# Editing a nanobody against Sporocytophaga TonB

The surface this nanobody covers on its target, the energy transducer TonB from Sporocytophaga, takes in a helix, the loop that follows it and the edge of a β-strand. Hydrophobic side chains line the patch, with polar and charged ones around its rim.

Target sequence: MFRFILLFILILPVKTFGQNYKAAESSADSIIPATFKGDLQKFLVKTLKYPPEAVKEGIQGKVVVAFSVDTNGVISNPRVEKSVHESLDNEALRLIRLMPPWNPATQNGKTVMSEKSFPVIFRVTEK

Starting nanobody: QVQLQESGGGLVQPGGSLRLSCAASGTLSSGRFYGWYRQAPGKERELVASIFGDIIFIYAESVEGRFTISRDNVKNTLYLQMNSLKPEDTAMYYCRDQRGDSWGQGTQVTVSS

Predicted starting complex, target first:
């Protein structure tokens, strides 16, 4: 639990180790989530593909990639949270690794680190 | 190229459901992404769900498991089924194809008790 030092400056009167913004935290339980900056659909058009080998072998399912977004919007620690198959997992990870910086999450008007989950559903067409 | 028009919004209580429709003026391409976006007051417009053909589906984390994008190729209509609606889902909702440069009027969804 190490989150207070990100800002160093604010909210000083009540402190448990690493939580110098505790009082503000209780009054602002709502967090505005991190968001993709720009047009996500245009990014998907340019980047995301159904791996040809997965199509050929009928491999389908829902991959969930998790990652962190820091206070500058930079993505780190992309990892597969829900796996389907190496081919689809790798494509979903590739998509996340190519993303530009996001708009970071905010709480009480201040940027905070956040965790994001990004599901990608691949489904073969029967017909 | 293809013009898209949104409908189906309304006022609903938390936990309720709505289905939004996006009627196309012509044939929906199987080789394009189509998406639903939303914009709440004071916030940036965000992609809520996107579909490529019938084979790739993308959802914003905040709606995953609650919203379903689909398309009807006979009616040339995209749908957004919205279940378990929350006050946070209140926004103007828009549909677009991948090349759209302008936004339509949208359809308002308001979730309040």
């Amino acid at each position: 639990m190490f989150r207070f030092i990100l800002l160093f400056i604010l909210i000083l009167p009540v402190k448990t180790f690493g939580q110098n913004y505790k009082a503000a935290e209780s009054s602002a339980d709502s967090i505005i989530p991190a968001t993709f900056k720009g047009d996500l659909q245009k990014f998907l058009v340019k980047t995301l593909k159904y791996p040809p080998e997965a199509v050929k072998e009928g491999i389908q399912g829902k991959v969930v990639v998790a990652f962190s977004v820091d206070t500058n919007g930079v993505i780190s620690n992309p990892r597969v949270e829900k796996s389907v198959h190496e081919s689809l997992d790798n494509e979903a990870l590739r998509l996340i690794r190519l993303m530009p910086p996001w708009n970071p999450a905010t709480q009480n008007g201040k940027t905070v680190m956040s965790e994001k989950s990004f599901p990608v559903i691949f489904r073969v067409t029967e017909k | 190229q293809v013009q898209l028009q949104e409908s189906g919004g309304g006022l609903v209580q938390p936990g309720g459901s709505l289905r939004l429709s996006c009627a196309a003026s012509g044939t929906l391409s199987s080789g394009r992404f189509y998406g639903w976006y939303r914009q709440a007051p004071g916030k940036e417009r965000e992609l809520v769900a996107s579909i490529f053909g019938d084979i790739i589906f993308i959802y914003a984390e905040s709606v995953e498991g609650r919203f379903t994008i689909s398309r009807d190729n006979v009616k040339n209509t995209l749908y957004l089924q919205m279940n378990s609606l929350k006050p946070e889902d209140t926004a103007m909702y828009y549909c677009r194809d991948q090349r759209g440069d302008s936004w339509g009027q949208g359809t308002q969804v308001t979730v309040s008790s």

All structures and binding outcomes here come from computation; none has been measured. Numbering runs sequentially along each chain, not by an antibody scheme.

At the start, the binder's CDR2 pairs backbone to backbone with target I121 and R123, while its CDR1 and framework meet the helix around target Q41. Each design is compared with the parent, the best design up to that point.

## S50→A

The S50→A substitution sharply reduces predicted affinity for the target. Binder S50, in CDR2, hydrogen-bonds to target Q41, and the alanine design has no reliable pose. Alanine lacks only the hydroxyl, so that bond probably matters a good deal.

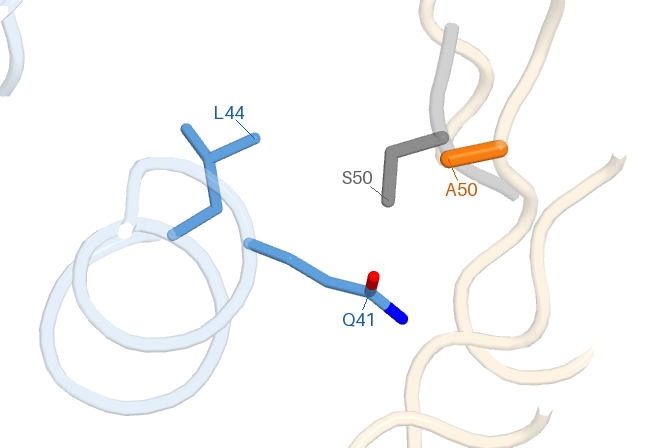
S50→A beside target Q41 and L44, with the old side chain gray, the new one orange and target residues blue. Throughout, dashed lines are the polar contacts of just the one model drawn; the text goes by what most predictions agree on, which may be fewer bonds.

## Y34→R

In this binder, Y34→R greatly reduces predicted binding, leaving no dependable pose. The CDR1 tyrosine only grazes target Q41, so the contacts do not explain the loss. Its ring may support the nanobody's own structure.

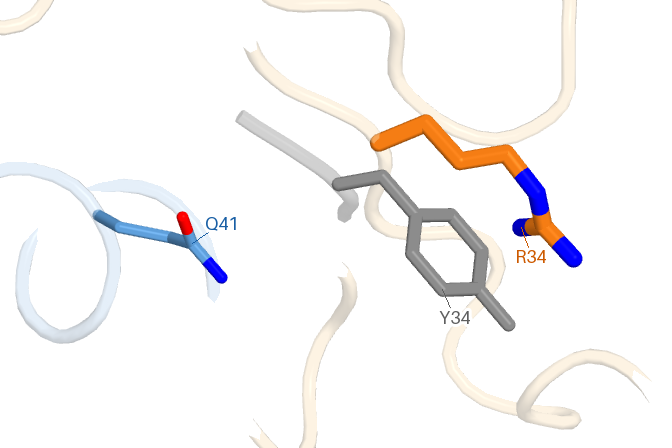
Y34→R near target Q41.

## I55→R

It would seem that I55→R leaves modelled affinity higher, and this design becomes the parent. Both versions of this CDR2 residue lie against target Y50 and share backbone hydrogen bonding with target R123. Arginine gives up isoleucine's packing on target R123 and T125 and finds no new partner, so the contacts leave the gain unexplained.

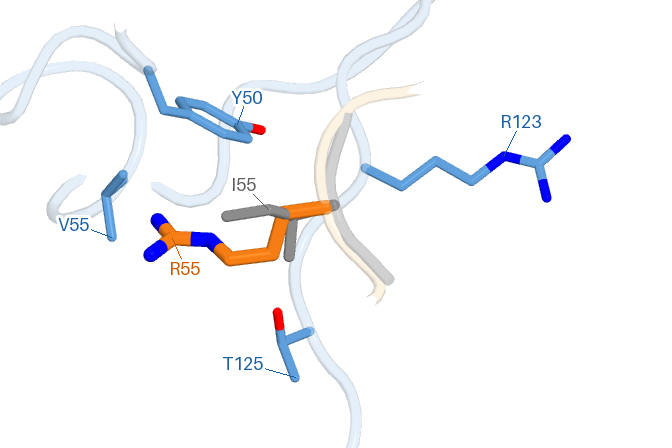
I55→R among target Y50, V55, R123 and T125.

## G31→D + R55→I + F57→E

Checked in silico, G31→D + R55→I + F57→E looks like a major downgrade, with no trustworthy pose. Binder G31, in CDR1, has no lasting target contact, and R55→I undoes the previous gain. Binder F57 pairs with the backbone of target I121 and rests on I121 and R123. Glutamate would cover that strand poorly, though the edits cannot be separated.

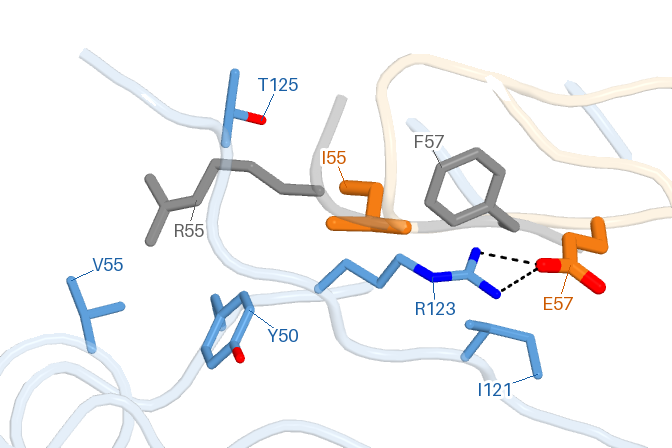
R55→I and F57→E with target Y50, I121, R123 and T125.

## R55→K

Swapped into the parent, R55→K impairs predicted binding. Lysine keeps the charge, the packing on target Y50 and the backbone pairing with target R123. The contacts do not distinguish the two, but positive charge alone appears insufficient.

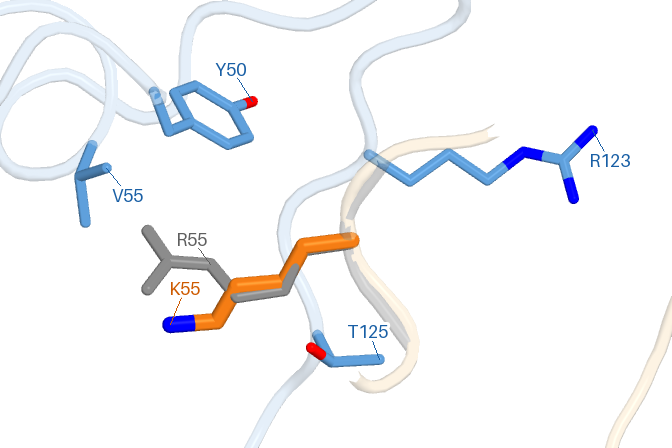
R55→K beside target Y50, R123 and T125.

## R55→W

R55→W on the target is a probable impairment, and a large one. The model cannot place this design with confidence. The rigid indole may be too bulky beside target Y50 and R123, where isoleucine, lysine and arginine all fit.

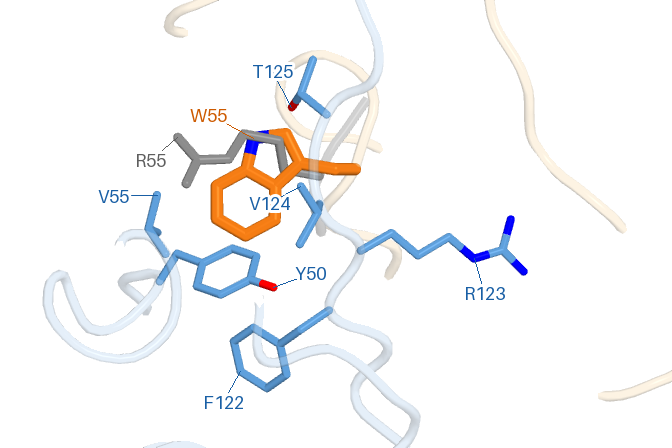
R55→W laid onto the parent's pose, with target Y50, F122, R123 and V124.

## I56→M

The I56→M substitution severely reduces predicted affinity, and no credible pose emerges. Binder I56, in CDR2, nestles against target L48, Y50 and F122. Methionine is also hydrophobic, but longer and more flexible, which suggests that this site needs isoleucine's shape as well as its nonpolar surface.

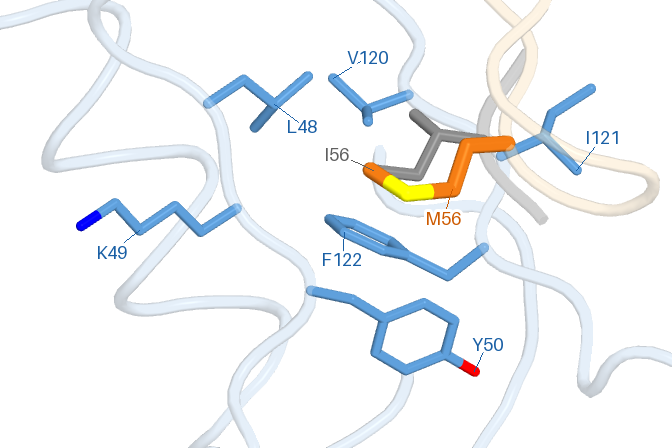
I56→M laid onto the parent's pose, with target L48, Y50, V120 and F122.

## F52→I

In this binder, F52→I boosts predicted binding and is carried forward. The CDR2 phenylalanine has no steady contact, whereas isoleucine packs on target L44, perhaps because a compact side chain fits the helix better. The surroundings shift too: binder Y37 now packs on and hydrogen-bonds to target Q41, and binder I56 reaches target K49. Meanwhile, binder F33, G35 and Q98 lose contacts with target L44, Q41 and V45, respectively.

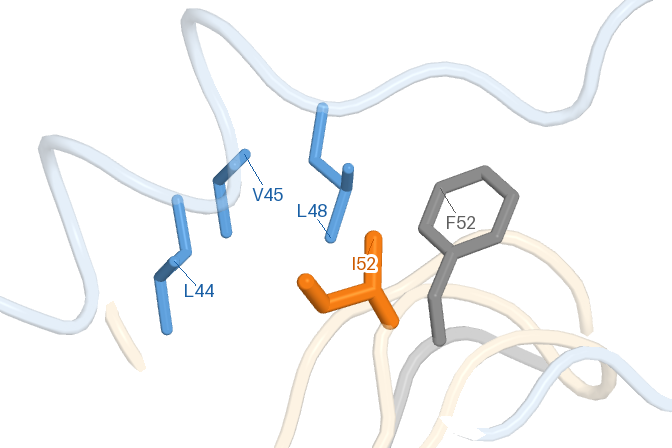
F52→I facing target L44, V45 and L48.

## D101→Y

It would seem that D101→Y leaves modelled affinity lower. Neither residue at this CDR3 position holds a contact with the target. Binder R96 no longer sits near the like charge of target K42, which ought to help, so the contacts do not account for the decline.

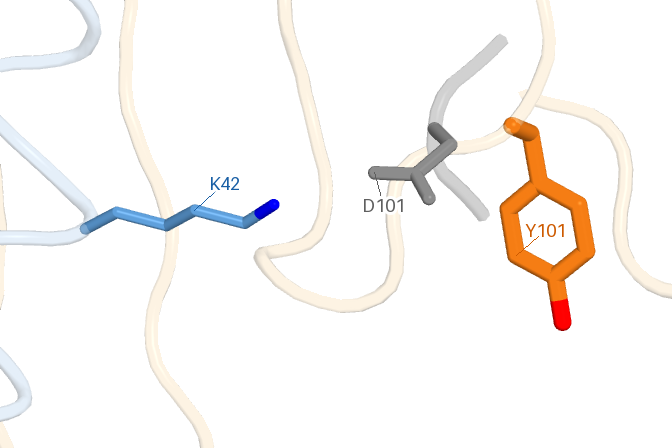
D101→Y shown with target K42.

## Y34→D + I56→T + I58→G

Checked in silico, Y34→D + I56→T + I58→G looks like a steep downgrade, without a reliable pose. Binder I58, in CDR2, bridges helix and strand through target L44, L48, F118 and V120. Glycine removes that side chain, and threonine makes the neighbouring I56 site more polar. Lost hydrophobic packing is a plausible cause, but replacing binder Y34 could also contribute.

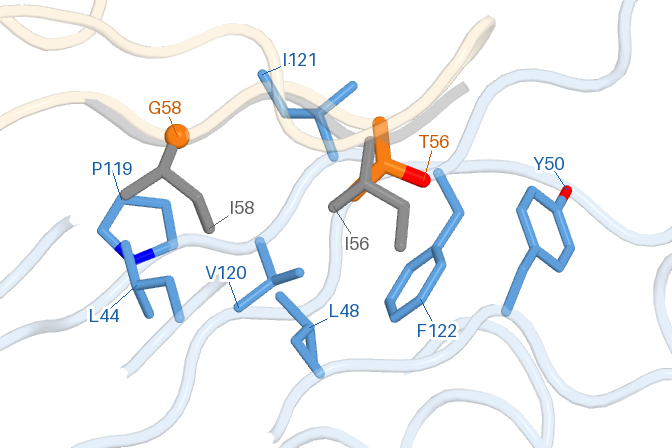
I56→T and I58→G laid onto the parent's pose, with target L44, L48, Y50, V120 and F122.

## F33→W + D54→N + R55→I

Swapped into the parent, F33→W + D54→N + R55→I badly impairs predicted binding, and the pose becomes uncertain. Binder F33, in CDR1, rests on target V45, where tryptophan might crowd the helix. Binder D54 has no steady contact in this parent, and the favoured R55 is lost. No single edit can be blamed.

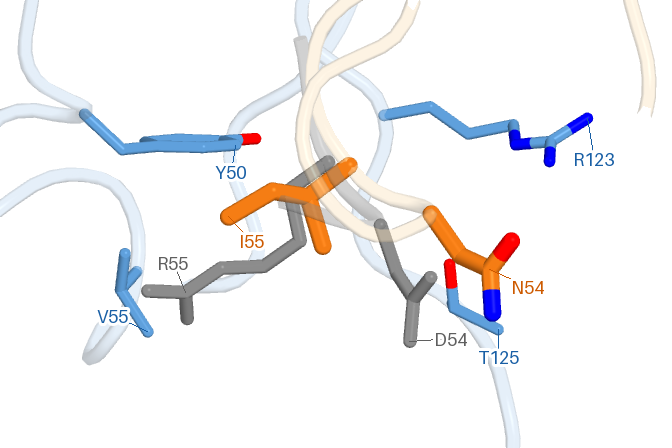
R55→I and D54→N near target Y50, R123 and T125.

## D54→L

D54→L on the target is a probable wash, so the parent stays. Leucine merely brushes target E126, where aspartate holds no contact. This CDR2 position seems peripheral enough to accept either.

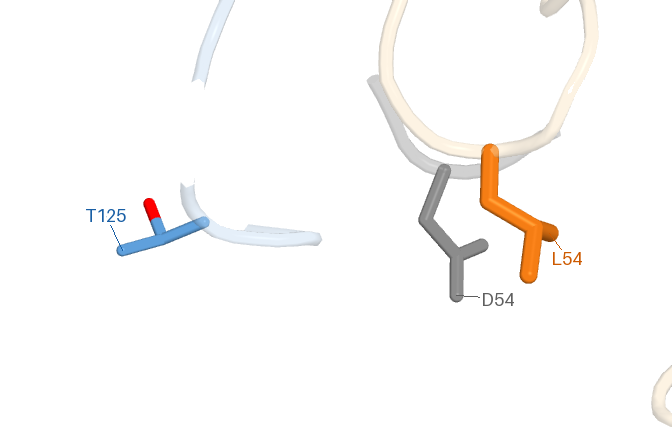
D54→L near target T125.

## Y34→T + R55→I + F57→T

The Y34→T + R55→I + F57→T combination greatly reduces predicted affinity, yielding no convincing pose. Threonine could keep binder residue 57 paired with the strand but would cover less of target I121 and R123. The other edits hit positions already shown to be sensitive, so that explanation remains tentative.

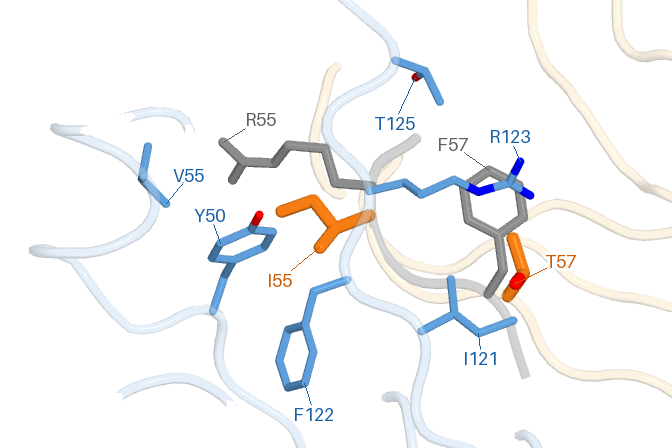
R55→I and F57→T with target Y50, I121, F122 and R123.

## F33→A + D54→P

In this binder, F33→A + D54→P boosts predicted binding, giving a new parent. Alanine only skims target Q41 and V45, where phenylalanine packs on V45, and binder Q98 regains its contact with V45. Proline settles against target E126 and removes a negative charge near it. Extra room at the helix or a stiffer CDR2 could help, but neither edit is tested alone.

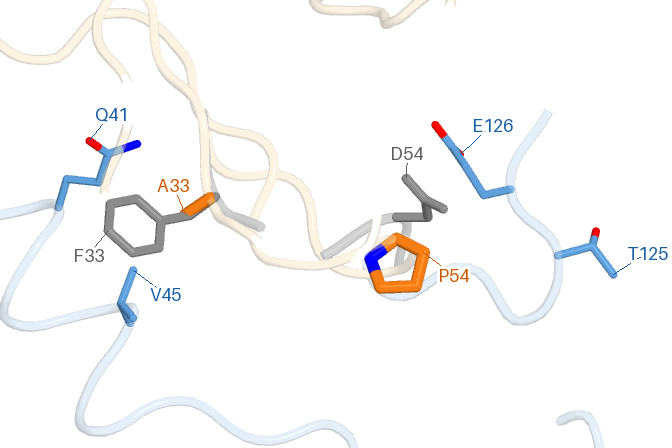
F33→A and D54→P with target Q41, V45, T125 and E126.

## G53→R + P54→L + Q98→S

It would seem that G53→R + P54→L + Q98→S leaves modelled affinity higher, and all three edits are kept. Binder G53, in CDR2, has no steady contact, but arginine hydrogen-bonds to the backbone of target V45 and L48. Exposed carbonyls at a helix end suit such a donor. Binder L54 still touches target E126, and S98, in CDR3, still touches V45.

Elsewhere, binder A33 packs on target V45, and binder G35 and Y37 recover hydrogen bonds to target Q41 and D39, respectively. Binder R55 loses packing on target R123. The new arginine is an appealing explanation, but the credit belongs to the set.

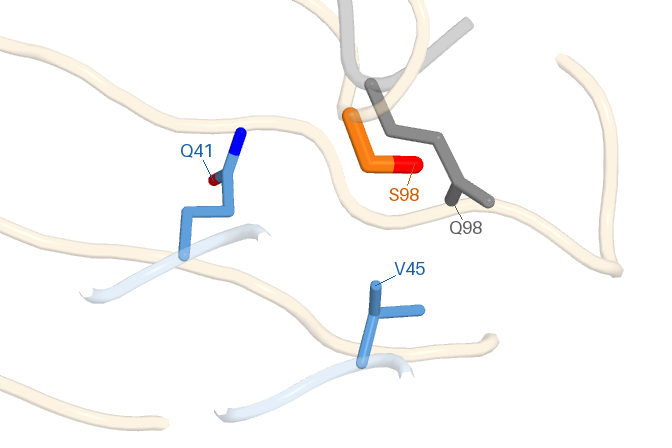
Q98→S beside target Q41 and V45.

## R55→I

Checked in silico, R55→I looks like a downgrade, and the parent stands. In this parent, binder R55 packs on target V124, hydrogen-bonds to its backbone and forms a salt bridge with target E126. Isoleucine keeps the Y50 packing and R123 pairing and touches target T125, but cannot make those polar contacts. Binder S98 also loses touch with target V45. Arginine's reach and hydrogen-bonding head probably matter here, consistent with its earlier advantage over lysine.

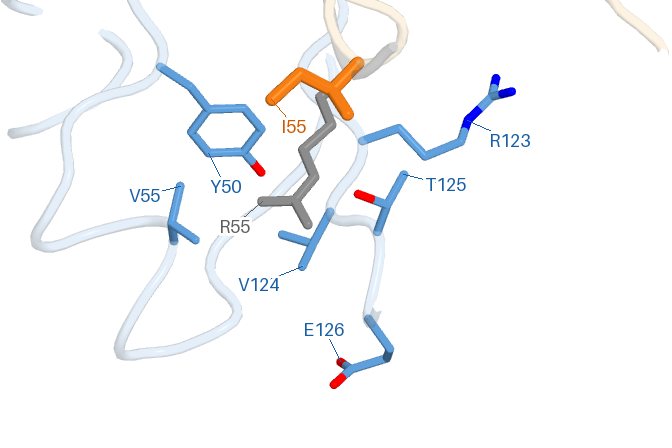
R55→I among target Y50, R123, V124, T125 and E126.

## The resulting design

The best design carries F33→A + F52→I + G53→R + D54→L + I55→R + Q98→S. It is predicted to bind far better than the start, with a confidently modelled interface.

Final nanobody: QVQLQESGGGLVQPGGSLRLSCAASGTLSSGRAYGWYRQAPGKERELVASIIRLRIFIYAESVEGRFTISRDNVKNTLYLQMNSLKPEDTAMYYCRDSRGDSWGQGTQVTVSS

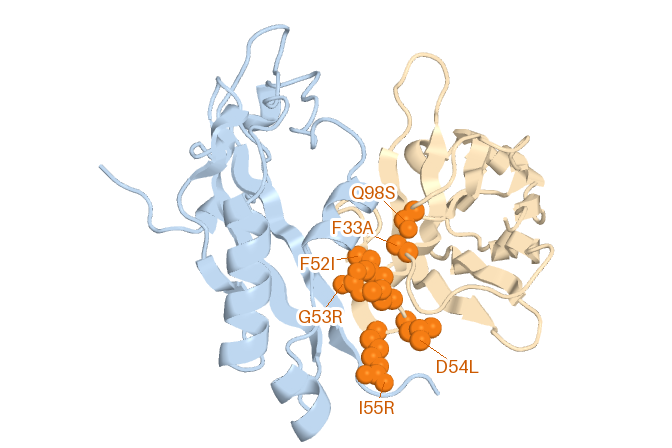
The whole final complex, with the target pale blue, the binder pale orange and side chains that differ from the start as orange spheres.

## What this target wants

The predictions favour a CDR2 that pairs with the target strand at I121 and R123 and packs hydrophobic side chains between strand and helix. Binder position 56 prefers isoleucine, against target L48, Y50 and F122, and position 52 prefers isoleucine to phenylalanine, against L44. Binder I58 and F57 look worth keeping, though they are only changed in combinations.

At the helix, the models favour a hydroxyl at binder position 50 for target Q41. Small residues at binder 33 and 98 and an arginine at 53 fit well, with support only from grouped edits. Beyond the strand, binder 55 prefers arginine, which can reach target V124 and E126, while 54 is permissive. The framework's E61 and E64 form salt bridges with target K116 and K62, although neither is tested.

The predictions argue against alanine at binder 50, methionine at 56, and lysine, isoleucine or especially tryptophan at 55. They also favour leaving binder Y34 and D101 alone, despite how little either touches the target.